The target is a ZAD domain-containing protein from Cellia, and the sequence used here may be just one domain of it. The binding site is mostly helical, with hydrophobic side chains interspersed with arginines.

Target sequence: MSTAAMDVEARNAGRDTRCRLCLKKIEIAQTAGIDLLENQDINRLLLDVYRVEVLQTDEGPTMICVPCYSLLVHYYKLRIRCLSLRKNFRLNQSVLLAQINAFRGKN

The starting design is a 92-residue minibinder: KSEEEILDGMEEFLQSLDGFFDELEKAIDNNEEVSDEDLTSLELRLQIFIFLVNHLKNGKVDLEELYDFLSEFFDFDEEEKKKFLEKLEKEA

The predicted pose of the binder on its target:
Amino acid sequence: MSTAAMDVEARNAGRDTRCRLCLKKIEIAQTAGIDLLENQDINRLLLDVYRVEVLQTDEGPTMICVPCYSLLVHYYKLRIRCLSLRKNFRLNQSVLLAQINAFRGKN
Amino acid sequence: KSEEEILDGMEEFLQSLDGFFDELEKAIDNNEEVSDEDLTSLELRLQIFIFLVNHLKNGKVDLEELYDFLSEFFDFDEEEKKKFLEKLEKEA
């Protein structure tokens, strides 16, 4: 037995039903929105990627739509890949510079 | 170009890549057009570059060939390639 539908309706009572990021109206009846107050991992991700902090005491939208969530995950993954790639390059940069210097001035 | 000039260019190129990563990270942070395919291409090019330099001392890689590869290292579209090359030139 699920109370999910009642929980969503109770939480949306009197709430701004627009997406926090794009400000478009979220179709709540189809559960197309993500409640940031109920999903702290996603809320933290929002802070990491867009520098936006959503608090329980905030006025305005506290949900994001699925397309904006997908975009959020996309940019987060790009950032992680880029940082990992740069870290790998920096590790090799020192070795490569040493090899170039060894070839140039080996005694 | 002399061997010394080629090696100096390679060293300057390696040191200037930090600036490239700074610009790339800034673009991602600003939600600018950067794709997974762009990062995959960059990763492949870096792996090839590391391979070539690691084999430099064994005589398996001609320095002139390595320099030519570096000048075409990043396979970006025309606009990105121009911006990247201008950035590297300014920082070298």

All structures and outcomes here are model predictions, so experiments might tell a different story. Each candidate is built on, and compared with, the working design, meaning the best so far. Substitutions are always in the binder.

The first candidate combines I28->F and V34->F, which are predicted to make it bind worse. In helix 1, I28 rests against target L78, R79 and C82, while phenylalanine keeps only R79 and C82. Loop residue 34 shifts its glancing contact from target L78 to Y75, and binder N31 loses its hold on Y75. The rings may crowd this corner.

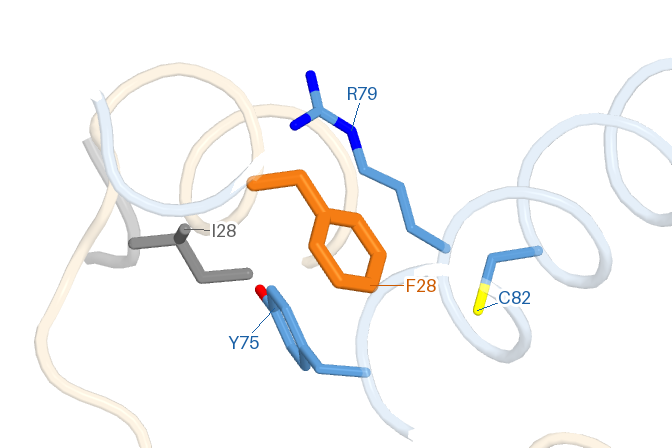
I28->F near target Y75, R79 and C82, with the old binder laid onto the new pose, the old side chain gray, the new one orange and target residues blue. Throughout, dashed lines are the polar contacts of just the one model drawn; the text counts only contacts that most of the models share.

Once L7->Q is made, the binder is expected to grip about as tightly as the working design. This helix 1 leucine touches target I100, F103 and R104. Glutamine gives up F103 but hydrogen-bonds to R104, plausibly an even trade. The leucine stays.

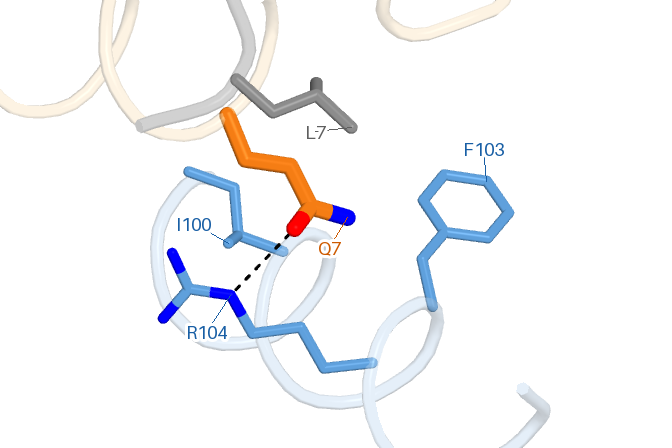
L7->Q with target I100, F103 and R104.

Per the model, D18->Y with I28->V probably lowers affinity a great deal. Tyrosine cannot reproduce the salt bridge from D18 in helix 1 to target R86, and valine offers less surface to target L78, R79 and C82. Either could matter, but there is no reliable pose to inspect.

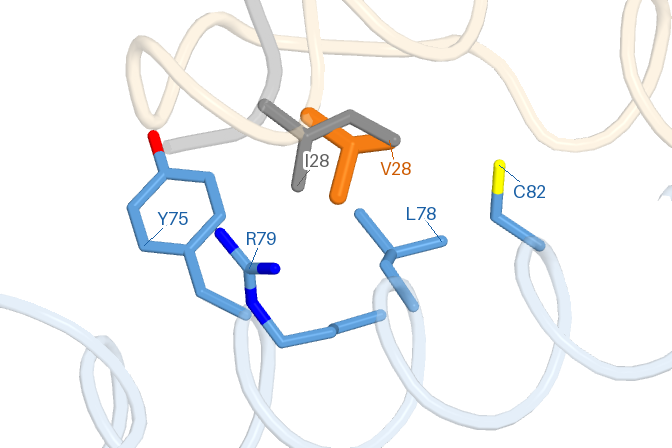
I28->V with target Y75, L78, R79 and C82.

The combination of M10->W, L24->G and E32->I is a strongly affinity-reducing change in the prediction. In helix 1, M10 meets target I100 and L24 meets target C82, while loop residue E32 grazes target Y75. The new contacts are uncertain, though glycine removes a packing side chain and tends to destabilize helices.

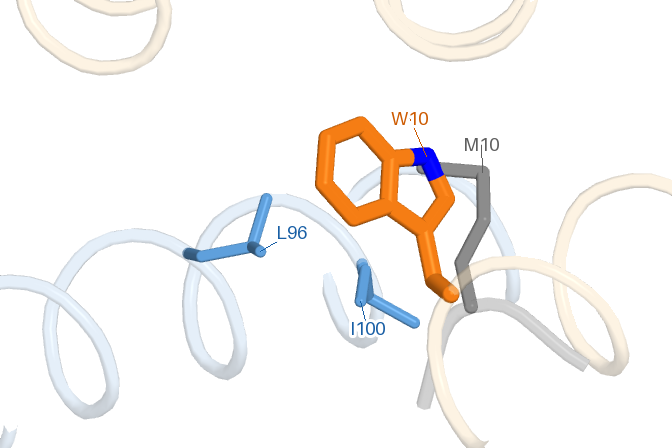
M10->W with target L96 and I100.

Modelling N31->I with L56->R places the candidate far below the working design. N31 lies against target Y50 and Y75, with a backbone hydrogen bond to the latter, while L56 in helix 2 has no steady partner. The candidate cannot be placed with confidence, so the contacts leave the cause open.

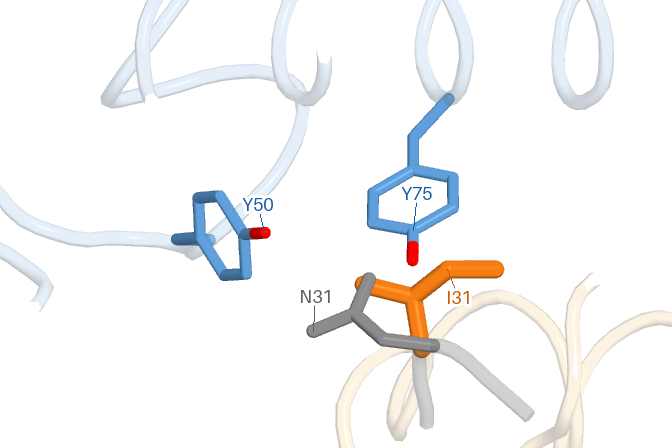
N31->I with target Y50 and Y75.

D36->Q and E37->K, both in helix 2, are predicted to make the binder bind better. Position 36 trades its salt bridge to target R81 for a hydrogen bond, position 37 has no steady contact before or after, and binder V53 loses touch with target L96. These contacts do not explain the gain, though easing repulsion within a very acidic stretch of the binder might. Both substitutions are carried forward.

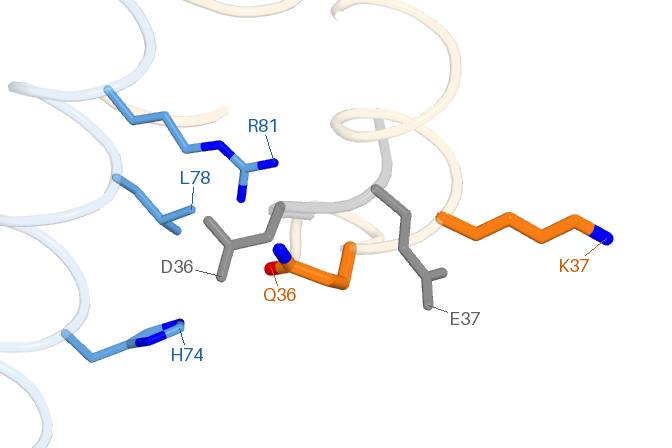
D36->Q and E37->K with target H74, L78 and R81.

With F21->D and I50->Q in place, the modelled grip is far looser than the working design's. F21 in helix 1 nestles among target L85, R86 and F89, and I50 in helix 2 touches target N92. No dependable pose emerges, but putting a small charged group into that largely hydrophobic patch is likely to be costly.

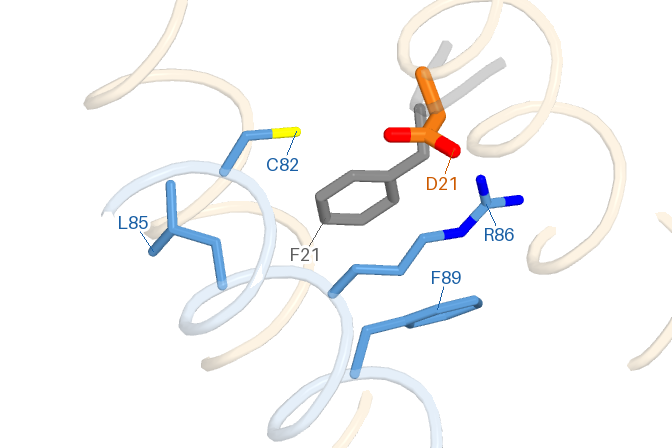
F21->D laid onto the earlier design's pose, with target C82, L85, R86 and F89.

According to the model, L14->W, L39->Y and T40->E together probably cut affinity sharply. Tryptophan keeps the leucine's contacts with target F89, Q93, L96 and L97 and adds I100. Tyrosine reaches beyond target R81 to L78 and L85, while position 40 loses its faint touch on R81. Elsewhere, polar links to target R104, Q93 and Y75 disappear, suggesting that the extra bulk disturbs the wider fit.

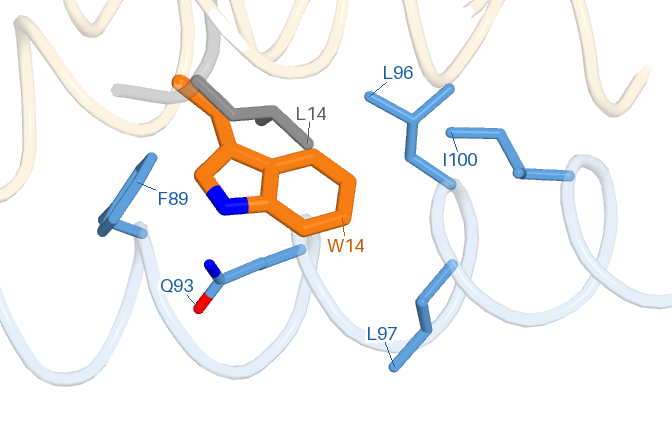
L14->W with target F89, Q93, L96, L97 and I100.

L56->D paired with K57->P is computed to be a heavily affinity-reducing change. In the working design, these helix 2 residues lean on target Q99 and V95, respectively. Their replacements have no trustworthy pose, but aspartate and especially proline are poor helix formers and may unravel this segment.

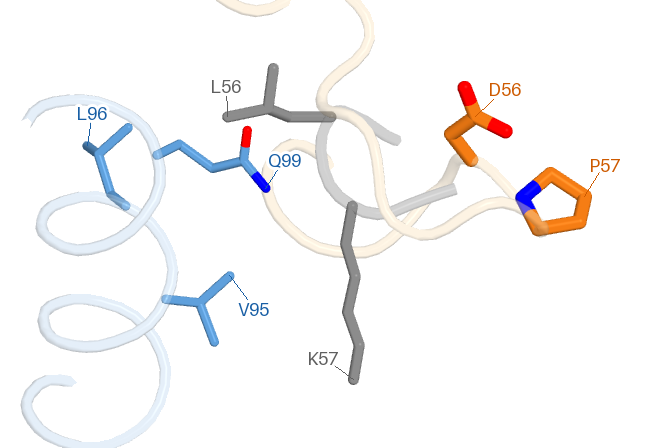
L56->D and K57->P laid onto the earlier design's pose, with target V95, L96 and Q99.

The prediction for F21->R, L24->D and I28->D puts them far below the working design. The original residues form a hydrophobic stripe on helix 1, covering the target from L78 through C82 to F89. The resulting pose is uncertain, but burying a charged stripe would presumably mean stripping away water at a high price.

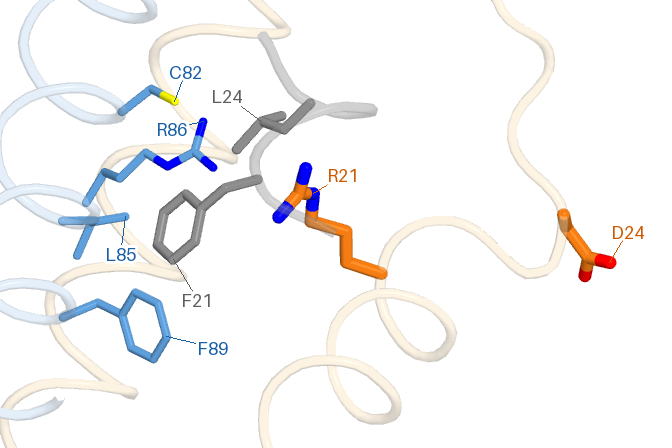
F21->R and L24->D laid onto the earlier design's pose, with target C82, L85, R86 and F89.

In helix 2, E43->I, F49->Y and K57->Y make predicted binding much worse. Isoleucine loses the glutamate's salt bridge to target R81 and its contact with L85. Binder Y49 hydrogen-bonds to the backbone of target F89 but leaves N92, which binder Y57 now touches along with V95. Binder L14 also slips off target F89 and Q93, so the damage may have several sources.

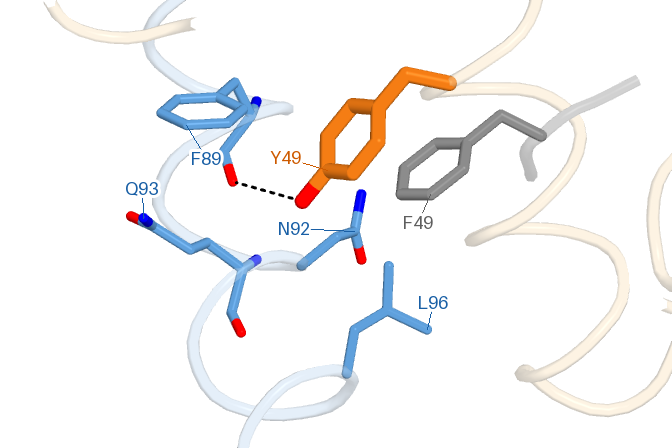
F49->Y with target F89, N92, Q93 and L96.

After E25->D, the binder is expected to hold the target more loosely. The shorter acid in helix 1 keeps its salt bridge to target R86 but no longer packs against C82 or R86. Binder D18 also switches from target R86 to R90. Side-chain length seems to matter here as well as charge.

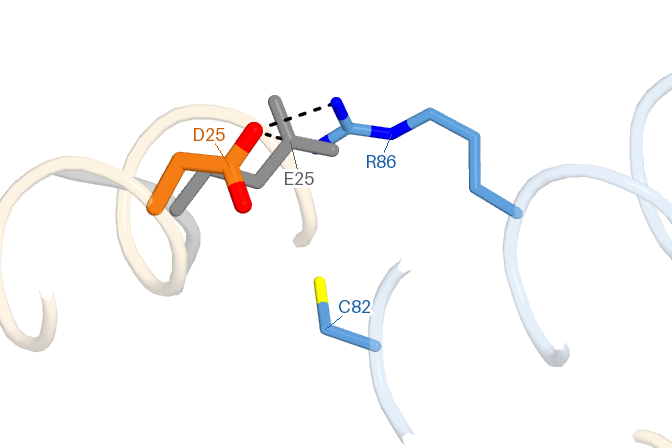
E25->D with target C82 and R86.

Per the model, N31->K probably boosts affinity. Lysine preserves the loop's contacts with target Y50 and Y75, including the backbone hydrogen bond. It also reaches target V49, packing against it and hydrogen-bonding to its backbone. A long side chain ending in a hydrogen-bond donor appears to suit this spot, and K31 joins the working design.

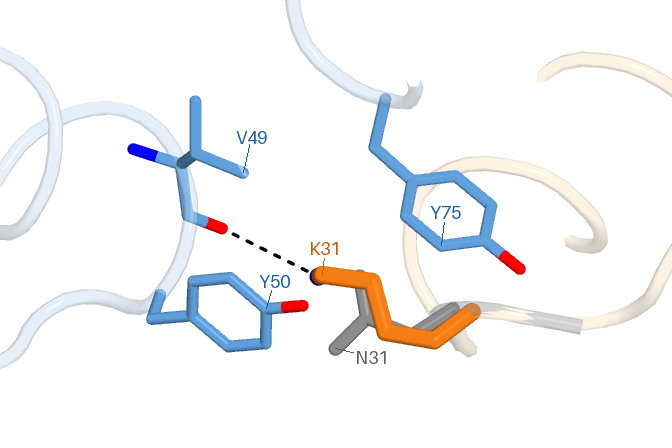
N31->K with target V49, Y50 and Y75.

D18->S is an affinity-neutral change in the modelled complex. Serine retains the backbone hydrogen bond to target R86 and replaces the salt bridge with another hydrogen bond, which apparently suffices. The working design keeps D18.

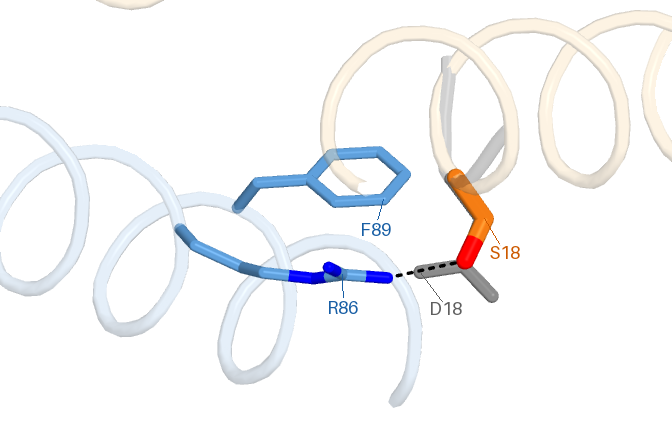
D18->S with target R86 and F89.

Modelling ranks D8->N, Q36->L and L46->E together far below the working design. Position 8 exchanges a salt bridge to target R104 for a hydrogen bond, and position 36 loses its hydrogen bond to target R81. In helix 2, E46 gains one to target N88 but still sits against L85 and F89, hydrophobic neighbours that probably suit leucine better.

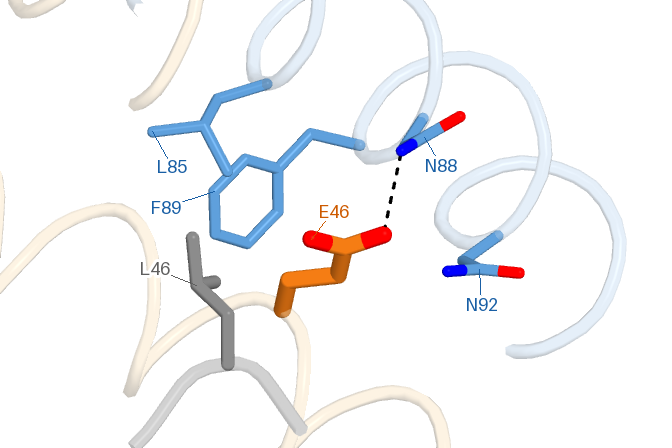
L46->E with target L85, N88, F89 and N92.

L17->I, D29->E and N54->Q are predicted to improve binding. Position 17 stays against target F89, and position 54 loses a marginal contact with target N92. Where D29 only brushes target R79, the longer E29 forms a salt bridge with target R51, and binder D18 gains one with target R90. The added charge pairing may help, although no substitution is tested alone. All three are carried forward.

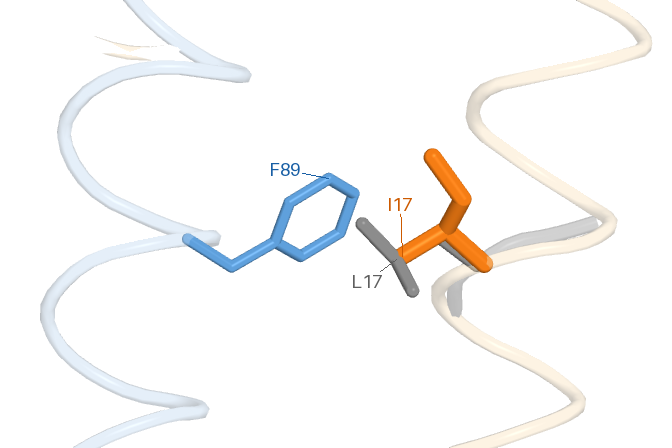
L17->I with target F89.

Once E29->W, K31->V and K57->Q are made, the computed grip is far looser. Tryptophan lies against target R79 and gives up the salt bridge to R51. Valine still touches target Y50 and Y75 but loses the hydrogen bonds to V49 and Y75. Glutamine trades packing against target V95 and Q99 for a hydrogen bond to the Q99 backbone. The lost polar anchors around the binder's loop are a plausible cause.

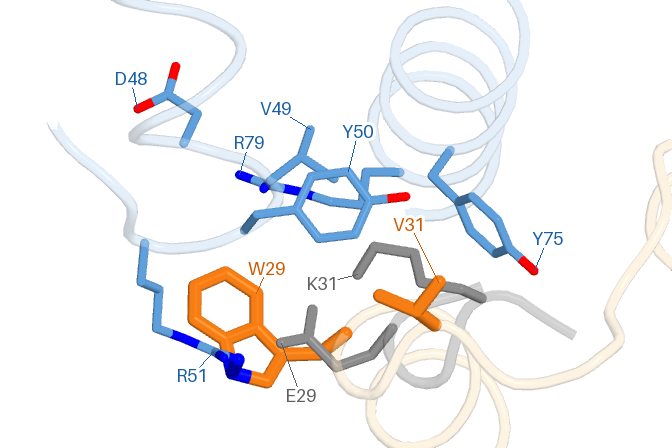
K31->V and E29->W with target D48, V49, Y50, R51, Y75 and R79.

On its own, F49->Y probably lowers affinity, according to the model. Tyrosine keeps target F89 and N92 and hydrogen-bonds to the backbone of Q93, but loses L96. Binder M10 and E11 also lose contact with target I100. Accommodating the hydroxyl may cost more in packing than the new bond returns.

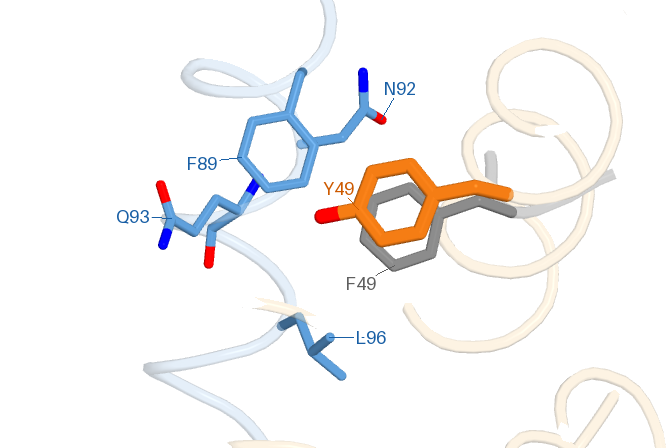
F49->Y with target F89, N92, Q93 and L96.

The best design overall carries L17->I, D29->E, N31->K, D36->Q, E37->K and N54->Q, and is predicted to bind far better than the starting design.

Final sequence: KSEEEILDGMEEFLQSIDGFFDELEKAIENKEEVSQKDLTSLELRLQIFIFLVQHLKNGKVDLEELYDFLSEFFDFDEEEKKKFLEKLEKEA

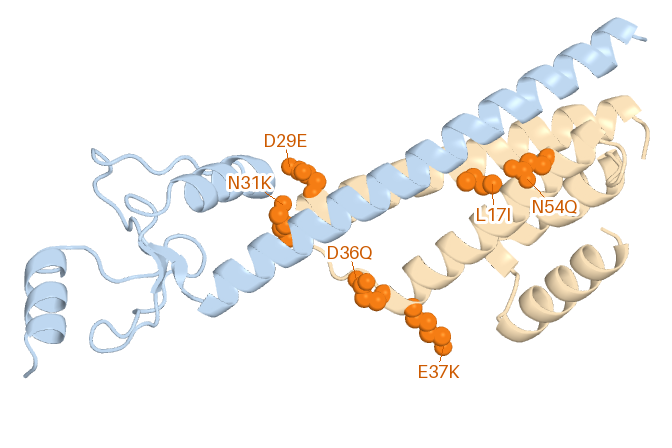
The whole final complex, with the target pale blue, the binder pale orange and side chains that differ from the start as orange spheres.

For this target, the predictions favor a hydrophobic face with polar anchors around it. Binder L14, I17, F21, L24 and I28 in helix 1, with L46 and F49 in helix 2, cover the target's L78, C82, L85, F89, L96 and L97. The preferred pattern is phenylalanine at 21 and 49 and medium-sized aliphatic side chains at the others, though much of that evidence comes from combined substitutions.

Around that face, the favored design pairs acids with target arginines: D8 and E11 with R104, D22 and E25 with R86, E29 with R51, and E43 with R81. Reach appears valuable, with glutamate preferred over aspartate at binder position 25 and lysine over asparagine at 31. Neutral hydrogen bonders can serve at 7, 18 and 36. The predictions argue against putting charges in the hydrophobic face, placing glycine or proline in the contacting helices, and adding bulky rings that gain local contacts while disturbing others.